Researcher: A tryptophan sits among threonines in a surface loop of our target, the TrmE-type G domain of the tRNA modification GTPase MnmE from Nostoc sp.

The target sequence is: GLKVAIVGRPNVGKSSLLNAWSQSDRAIVTDLPGTTRDVVESQLVVGGIPVQVLDTAGIRETSDQVEKIGVERSRQAANTADLVLLTIDAATGWTTGDQEIYEQVKHRPLILVMNKIDLVEKQLITSLEYPENITQIVHTAAAQKQGIDSLETAILEIVQ

The starting minibinder is: QSFMEMLKRRSERLQRELREAGRDDDADELAVLLEAAEGGDEDALIALNKRRRIFILELERARQ

The predicted pose of the binder on its target:
Amino acid sequence: GLKVAIVGRPNVGKSSLLNAWSQSDRAIVTDLPGTTRDVVESQLVVGGIPVQVLDTAGIRETSDQVEKIGVERSRQAANTADLVLLTIDAATGWTTGDQEIYEQVKHRPLILVMNKIDLVEKQLITSLEYPENITQIVHTAAAQKQGIDSLETAILEIVQ
Amino acid sequence: QSFMEMLKRRSERLQRELREAGRDDDADELAVLLEAAEGGDEDALIALNKRRRIFILELERARQ
């Protein structure tokens, strides 16, 4: 299936994004004995395409408090991923930390996930700034389970 | 070519629009934040991002 890496600075909402995505009707649900929680969380179906979210354990940890470790983890994830979801906090906008991560992952197909969009005035969303080379942008409020359909549409557009 | 080059260009345009609207103090604030952000000040970059959005909205509302 499609290998997807979710990357971003600490506290941009990577875990919330995984929660919203894996708790929807999109997760592979099975009654089969022996199916682990790791399999359920990392295995999704998007428009009929099997998707594997890489390193879900790392997404759930708070160990990304050290910025250098987070940048290196992002670089390693990008080496194995088919698609990168670069997640940023829309309320702060693009920061130097986001730029550092972007530099490590920009060689892969990439969707910019502007998360926490509920904290940005609706009229100001079009004024959010990000590198001009990024062409696939989605807006999410992952904690409010908003924007997942748009994310999946963007994924299908890239893979087709 | 870079995000900072694009941000600088757009911020300087906004400064000119603010001055045309008689809002020189606001334009000066953006200029200070932009210089600090270009120098690597992360708090200034975040503030610049937020202040730019607010000023853009206010200028759009004033045109109505």

How do they meet?

Modeller: The structures are computed, and each replacement's effect is inferred from those predictions rather than measured. The binder's third helix follows the target from Ala91 through Trp94 to Thr96, while its first helix faces target residues Glu129 to Glu132. Each mutant is made from, and compared with, the best design so far, the incumbent.

Researcher: What does F3D/E42L/K50Y do?

Modeller: Binder Phe3 rests against target Trp94, Glu129, Tyr130 and Pro131, Glu42 hydrogen-bonds to target Thr95 and Thr96, and Lys50 grazes target Ala91 and Thr92. The mutant is predicted to bind far worse, with no reliable placement. Losing either the aromatic packing or the hydrogen bonds could be responsible.

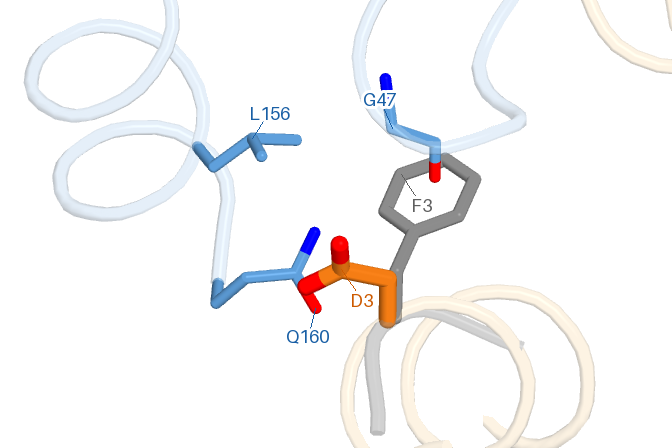
F3D, with the old binder overlaid on the new pose, shows the old side chain in gray, the new in orange, and target Gly47, Leu156 and Gln160 in blue. The close-ups each come from a single predicted structure, whose polar contacts are dashed; the text goes by what most predictions agree on, which may be fewer bonds.

Researcher: And E42L alone?

Modeller: This replaces only the glutamate bonded to those two threonines, and predicted binding is again far worse. No dependable pose emerges. Leucine's side chain cannot hydrogen-bond, which suggests that this spot needs a polar partner.

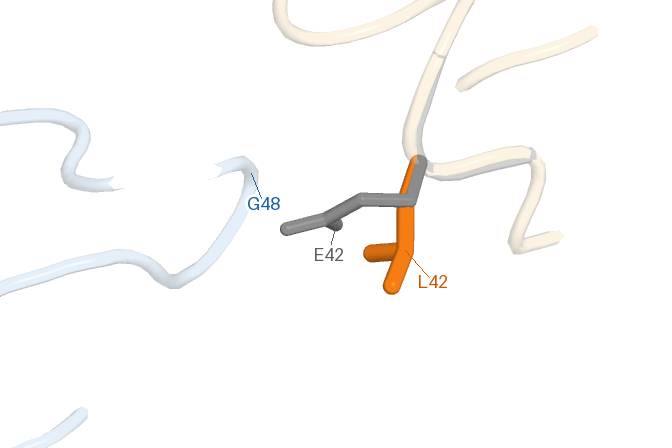
E42L is shown with target Gly48, the old binder overlaid on the new pose.

Researcher: What about N49E/I56H/L57F?

Modeller: Binder Asn49 hydrogen-bonds to the target backbone at Thr92 and Trp94, Ile56 brushes target Ser127, and Leu57 lies against target Gln123 and Leu124. The mutant is expected to bind far worse, and its position is uncertain. Glutamate lacks the amide's hydrogen-bond donor, which may matter, though the two new rings could also interfere.

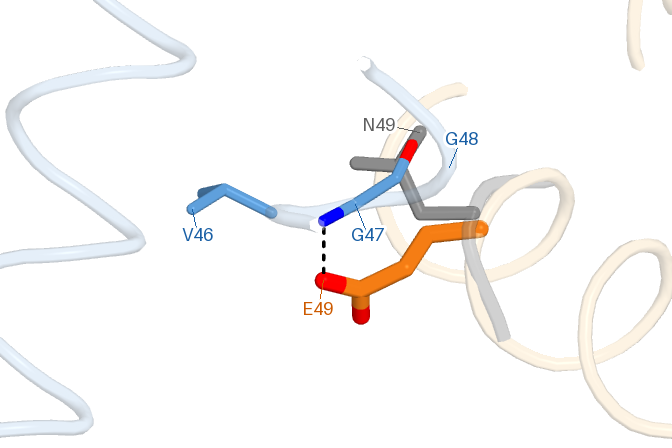
N49E appears with target Val46, Gly47 and Gly48, the old binder overlaid on the new pose.

Researcher: How does R9H/I46N/R53F fare?

Modeller: Binder Arg9 forms a salt bridge with target Glu132, and Ile46 covers target Thr92 and Thr95. Binder Arg53 bonds to the target's Ala91 backbone and leans on its Leu124 and Leu128. Modelled binding is far worse, without a trustworthy pose. Charge, packing and hydrogen bonding change together, so no single cause stands out.

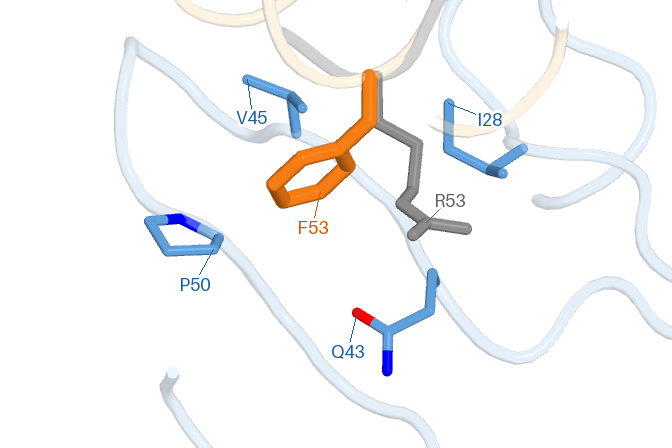
R53F is drawn with target Ile28, Gln43, Val45 and Pro50, the old binder overlaid on the new pose.

Researcher: And E42D/L57A?

Modeller: Both shorten binder side chains: Glu42 at target Thr95 and Thr96, and Leu57 at target Gln123 and Leu124. Predicted binding is about the same, so the starting design stays. Asp42 holds Thr96 but releases Thr95, Ala57 only skims Leu124, and binder Arg9 loses its salt bridge. A carboxylate reaching Thr96 may be enough at position 42.

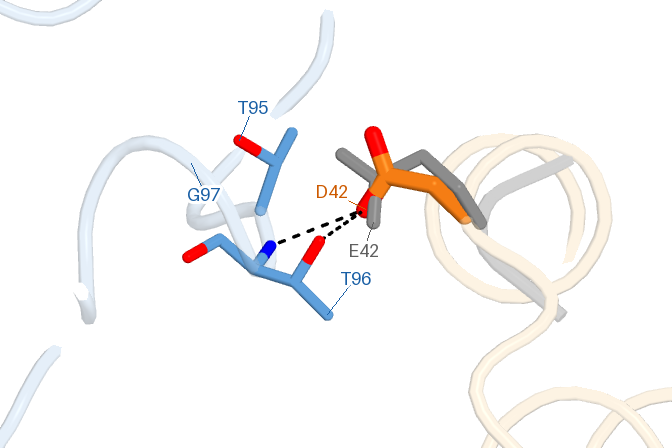
E42D is shown with target Thr95, Thr96 and Gly97.

Researcher: What happens with N49Q?

Modeller: Binder Asn49, bonded to the target backbone at Thr92 and Trp94, grows by one methylene. This mutant is predicted to bind better and becomes the incumbent. Gln49 gives up the Thr92 bond, keeps the Trp94 bond and settles against target Gly93, while binder Leu7 meets target Glu129. The longer amide probably fits better over glycine, where the backbone lies open.

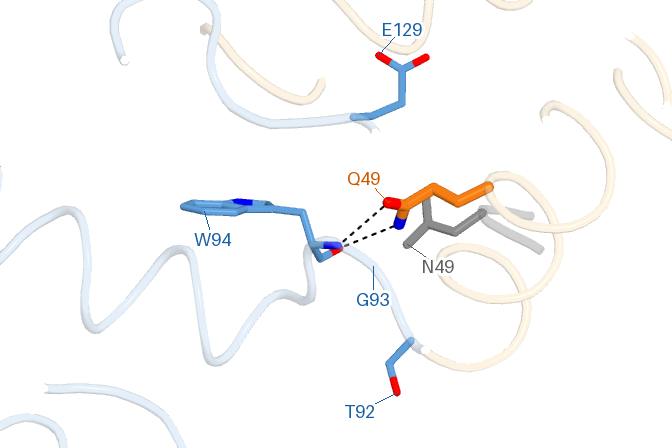
N49Q appears with target Thr92, Gly93, Trp94 and Glu129.

Researcher: What about Q15M/E42D?

Modeller: Binder Gln15 has no lasting target contact, and Glu42 now bonds to and rests on target Thr96. Computed binding is essentially unchanged, and the incumbent stays. Met15 also remains off the interface, and Asp42 reproduces the glutamate's contacts, so the two acids seem interchangeable.

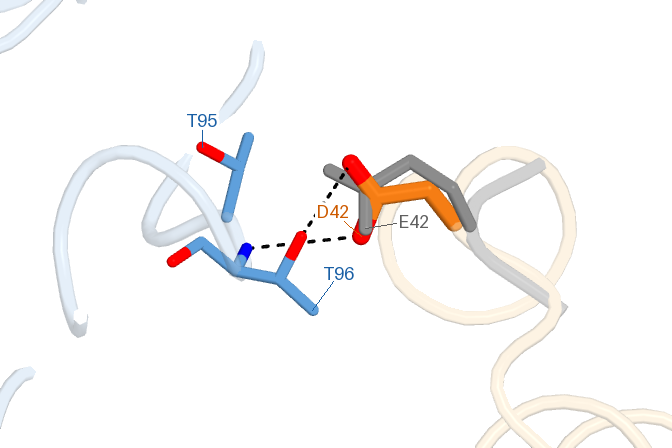
E42D is drawn with target Thr95 and Thr96.

Researcher: And M6Q/Q49I?

Modeller: Binder Met6 touches target Glu132, while Gln49 engages target Gly93 and the Trp94 backbone. The prediction is far worse binding, with no convincing pose. Branched, nonpolar isoleucine cannot supply the amide's hydrogen bond, a plausible cause, although M6Q may contribute.

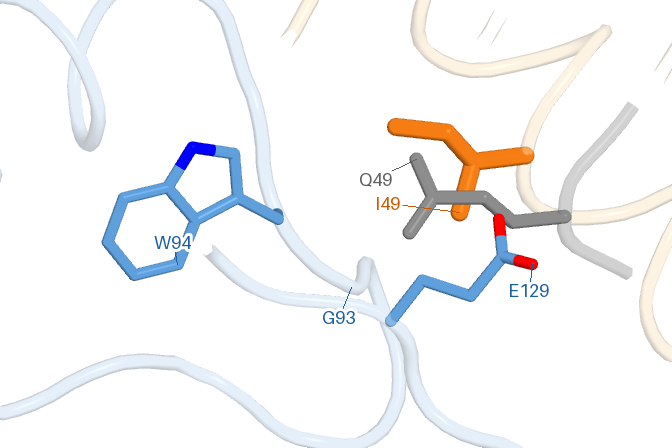
Q49I is shown with target Gly93, Trp94 and Glu129.

Researcher: What does E42T do?

Modeller: It replaces the binder glutamate bonded to target Thr96, and the mutant is predicted to bind worse. Thr42 hardly reaches Thr96, and binder Leu7 leaves target Glu129. Polarity alone appears insufficient: both acids make a hydrogen bond that threonine misses and leucine cannot offer.

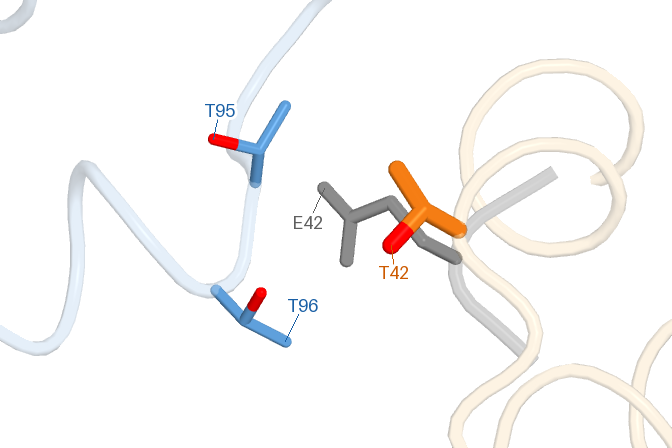
E42T appears with target Thr95 and Thr96.

Researcher: How about E42D/A47E/L57V?

Modeller: Binder Glu42 holds target Thr96, Ala47 has no regular partner, and Leu57 meets target Gln123 and Leu124. Predicted binding is slightly better, so all three replacements join N49Q in the incumbent. Asp42 still hydrogen-bonds to Thr96, though not to its backbone, Val57 keeps leucine's partners, and Glu47 finds none. Binder Leu7 loses target Glu129. These contacts do not explain the small gain.

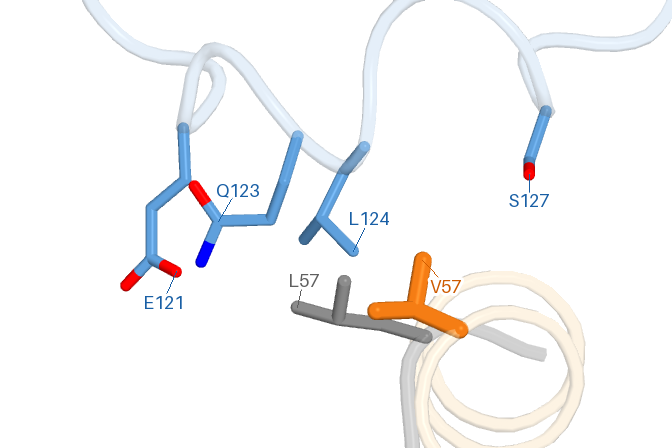
L57V is drawn with target Glu121, Gln123, Leu124 and Ser127.

Researcher: And F3M/R10K/I46N?

Modeller: Binder Phe3 sits against target Trp94 and Glu129 to Pro131, Arg10 pairs with target Glu129 and Glu132, and Ile46 covers target Thr92 and Thr95. The mutant is modelled as binding far worse and cannot be placed reliably. Methionine stays hydrophobic and lysine positive, so shape may matter at those positions, but I46N alone could also account for the drop.

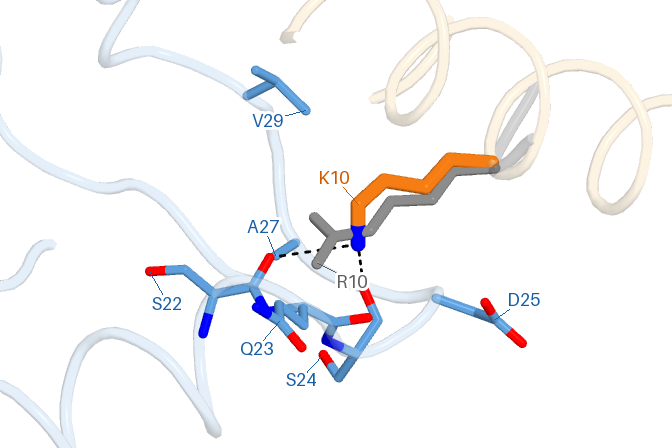
R10K is shown with target Ser22, Gln23, Ser24 and Asp25, the old binder overlaid on the new pose.

Researcher: What about S2T/K50A?

Modeller: Binder Ser2 makes no consistent contact, and Lys50 just grazes target Ala91. This mutant is predicted to bind better, and both replacements are carried forward. Neither new residue steadily touches the target, but the backbone of binder Arg53 gains a hydrogen bond to target Ser127, while binder Val57 leaves target Gln123. Small, helix-favoring alanine might let the helix settle differently, though its effect cannot be separated from that of S2T.

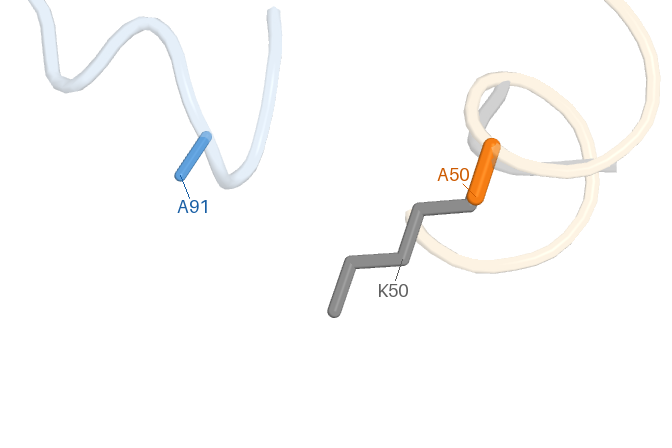
K50A appears with target Ala91.

Researcher: How does I46H/V57N/R61S fare?

Modeller: Binder Ile46 lies over target Thr92 and Thr95, Val57 touches target Leu124, and Arg61 brushes target Gln123. Predicted binding is worse. His46 touches Thr92 and bonds to its backbone but misses Thr95, Asn57 meets Gln123 and Leu124, and Ser61 has no stable partner. Binder Met6 gains target Tyr130, but binder Asp42 and Leu45 stop packing against target Thr96 and Thr95 respectively, and binder Arg53 loses its bond to target Ala91. Histidine may unseat the helix, although the other replacements could share the blame.

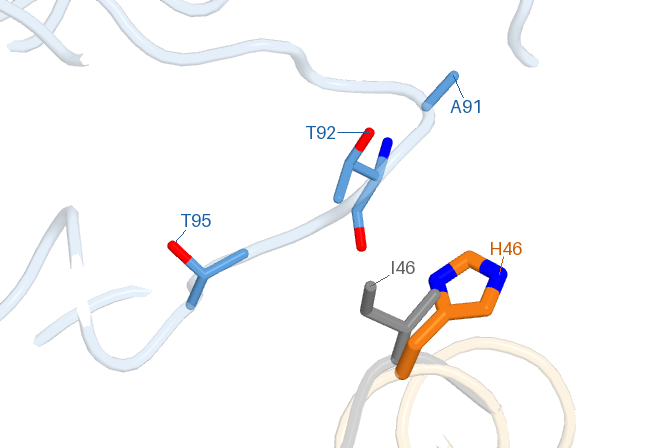
I46H is drawn with target Ala91, Thr92 and Thr95.

Researcher: And R10N/R53V?

Modeller: Binder Arg10 bridges target Glu129 and Glu132, while Arg53 bonds to target Ala91 and Ser127 and lies along Ser127 and Leu128. The mutant is expected to bind far worse, and no credible pose remains. The short, neutral replacements probably lack the reach and charge that one or both arginines provide.

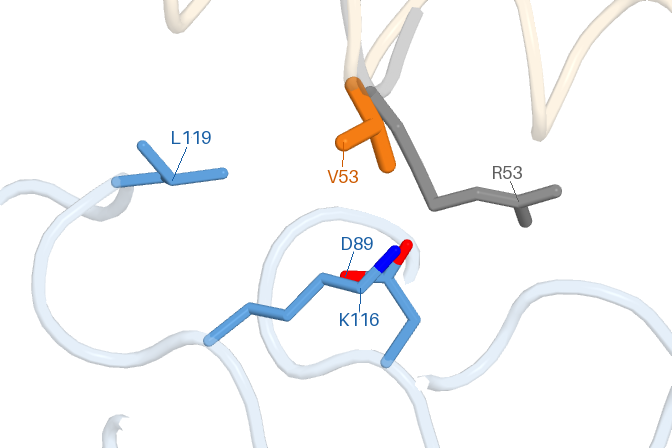
R53V is shown with target Asp89, Lys116 and Leu119, the old binder overlaid on the new pose.

Researcher: Which design is best overall?

Modeller: The one carrying S2T/E42D/A47E/N49Q/K50A/L57V. It is predicted to bind far better than the start, with a confidently modelled interface.

Its sequence is: QTFMEMLKRRSERLQRELREAGRDDDADELAVLLEAAEGGDDDALIELQARRRIFIVELERARQ

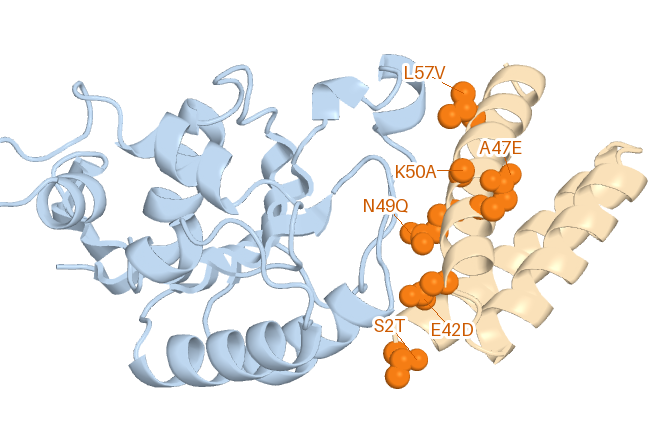
The final complex shows the target in pale blue and the binder in pale orange, with side chains that differ from the start as orange spheres.

Researcher: What does this target want from a binder?

Modeller: The predictions most clearly favor an acid at binder position 42, bonded to target Thr96, and glutamine at 49, against target Gly93 and the Trp94 backbone.

The other preferences are less certain because they come from combined replacements. They favor phenylalanine at binder position 3 beside target Trp94, isoleucine at 46 over target Thr92 and Thr95, arginine at 10 for target Glu129 and Glu132, and arginine at 53 spanning target Ala91 and Leu128. Binder positions 50 and 57 accept smaller nonpolar side chains.

The predictions argue against leucine or threonine at 42, and against combinations that remove the amide at 49, make 46 polar, or strip out the binder's Phe3, Arg10 or Arg53.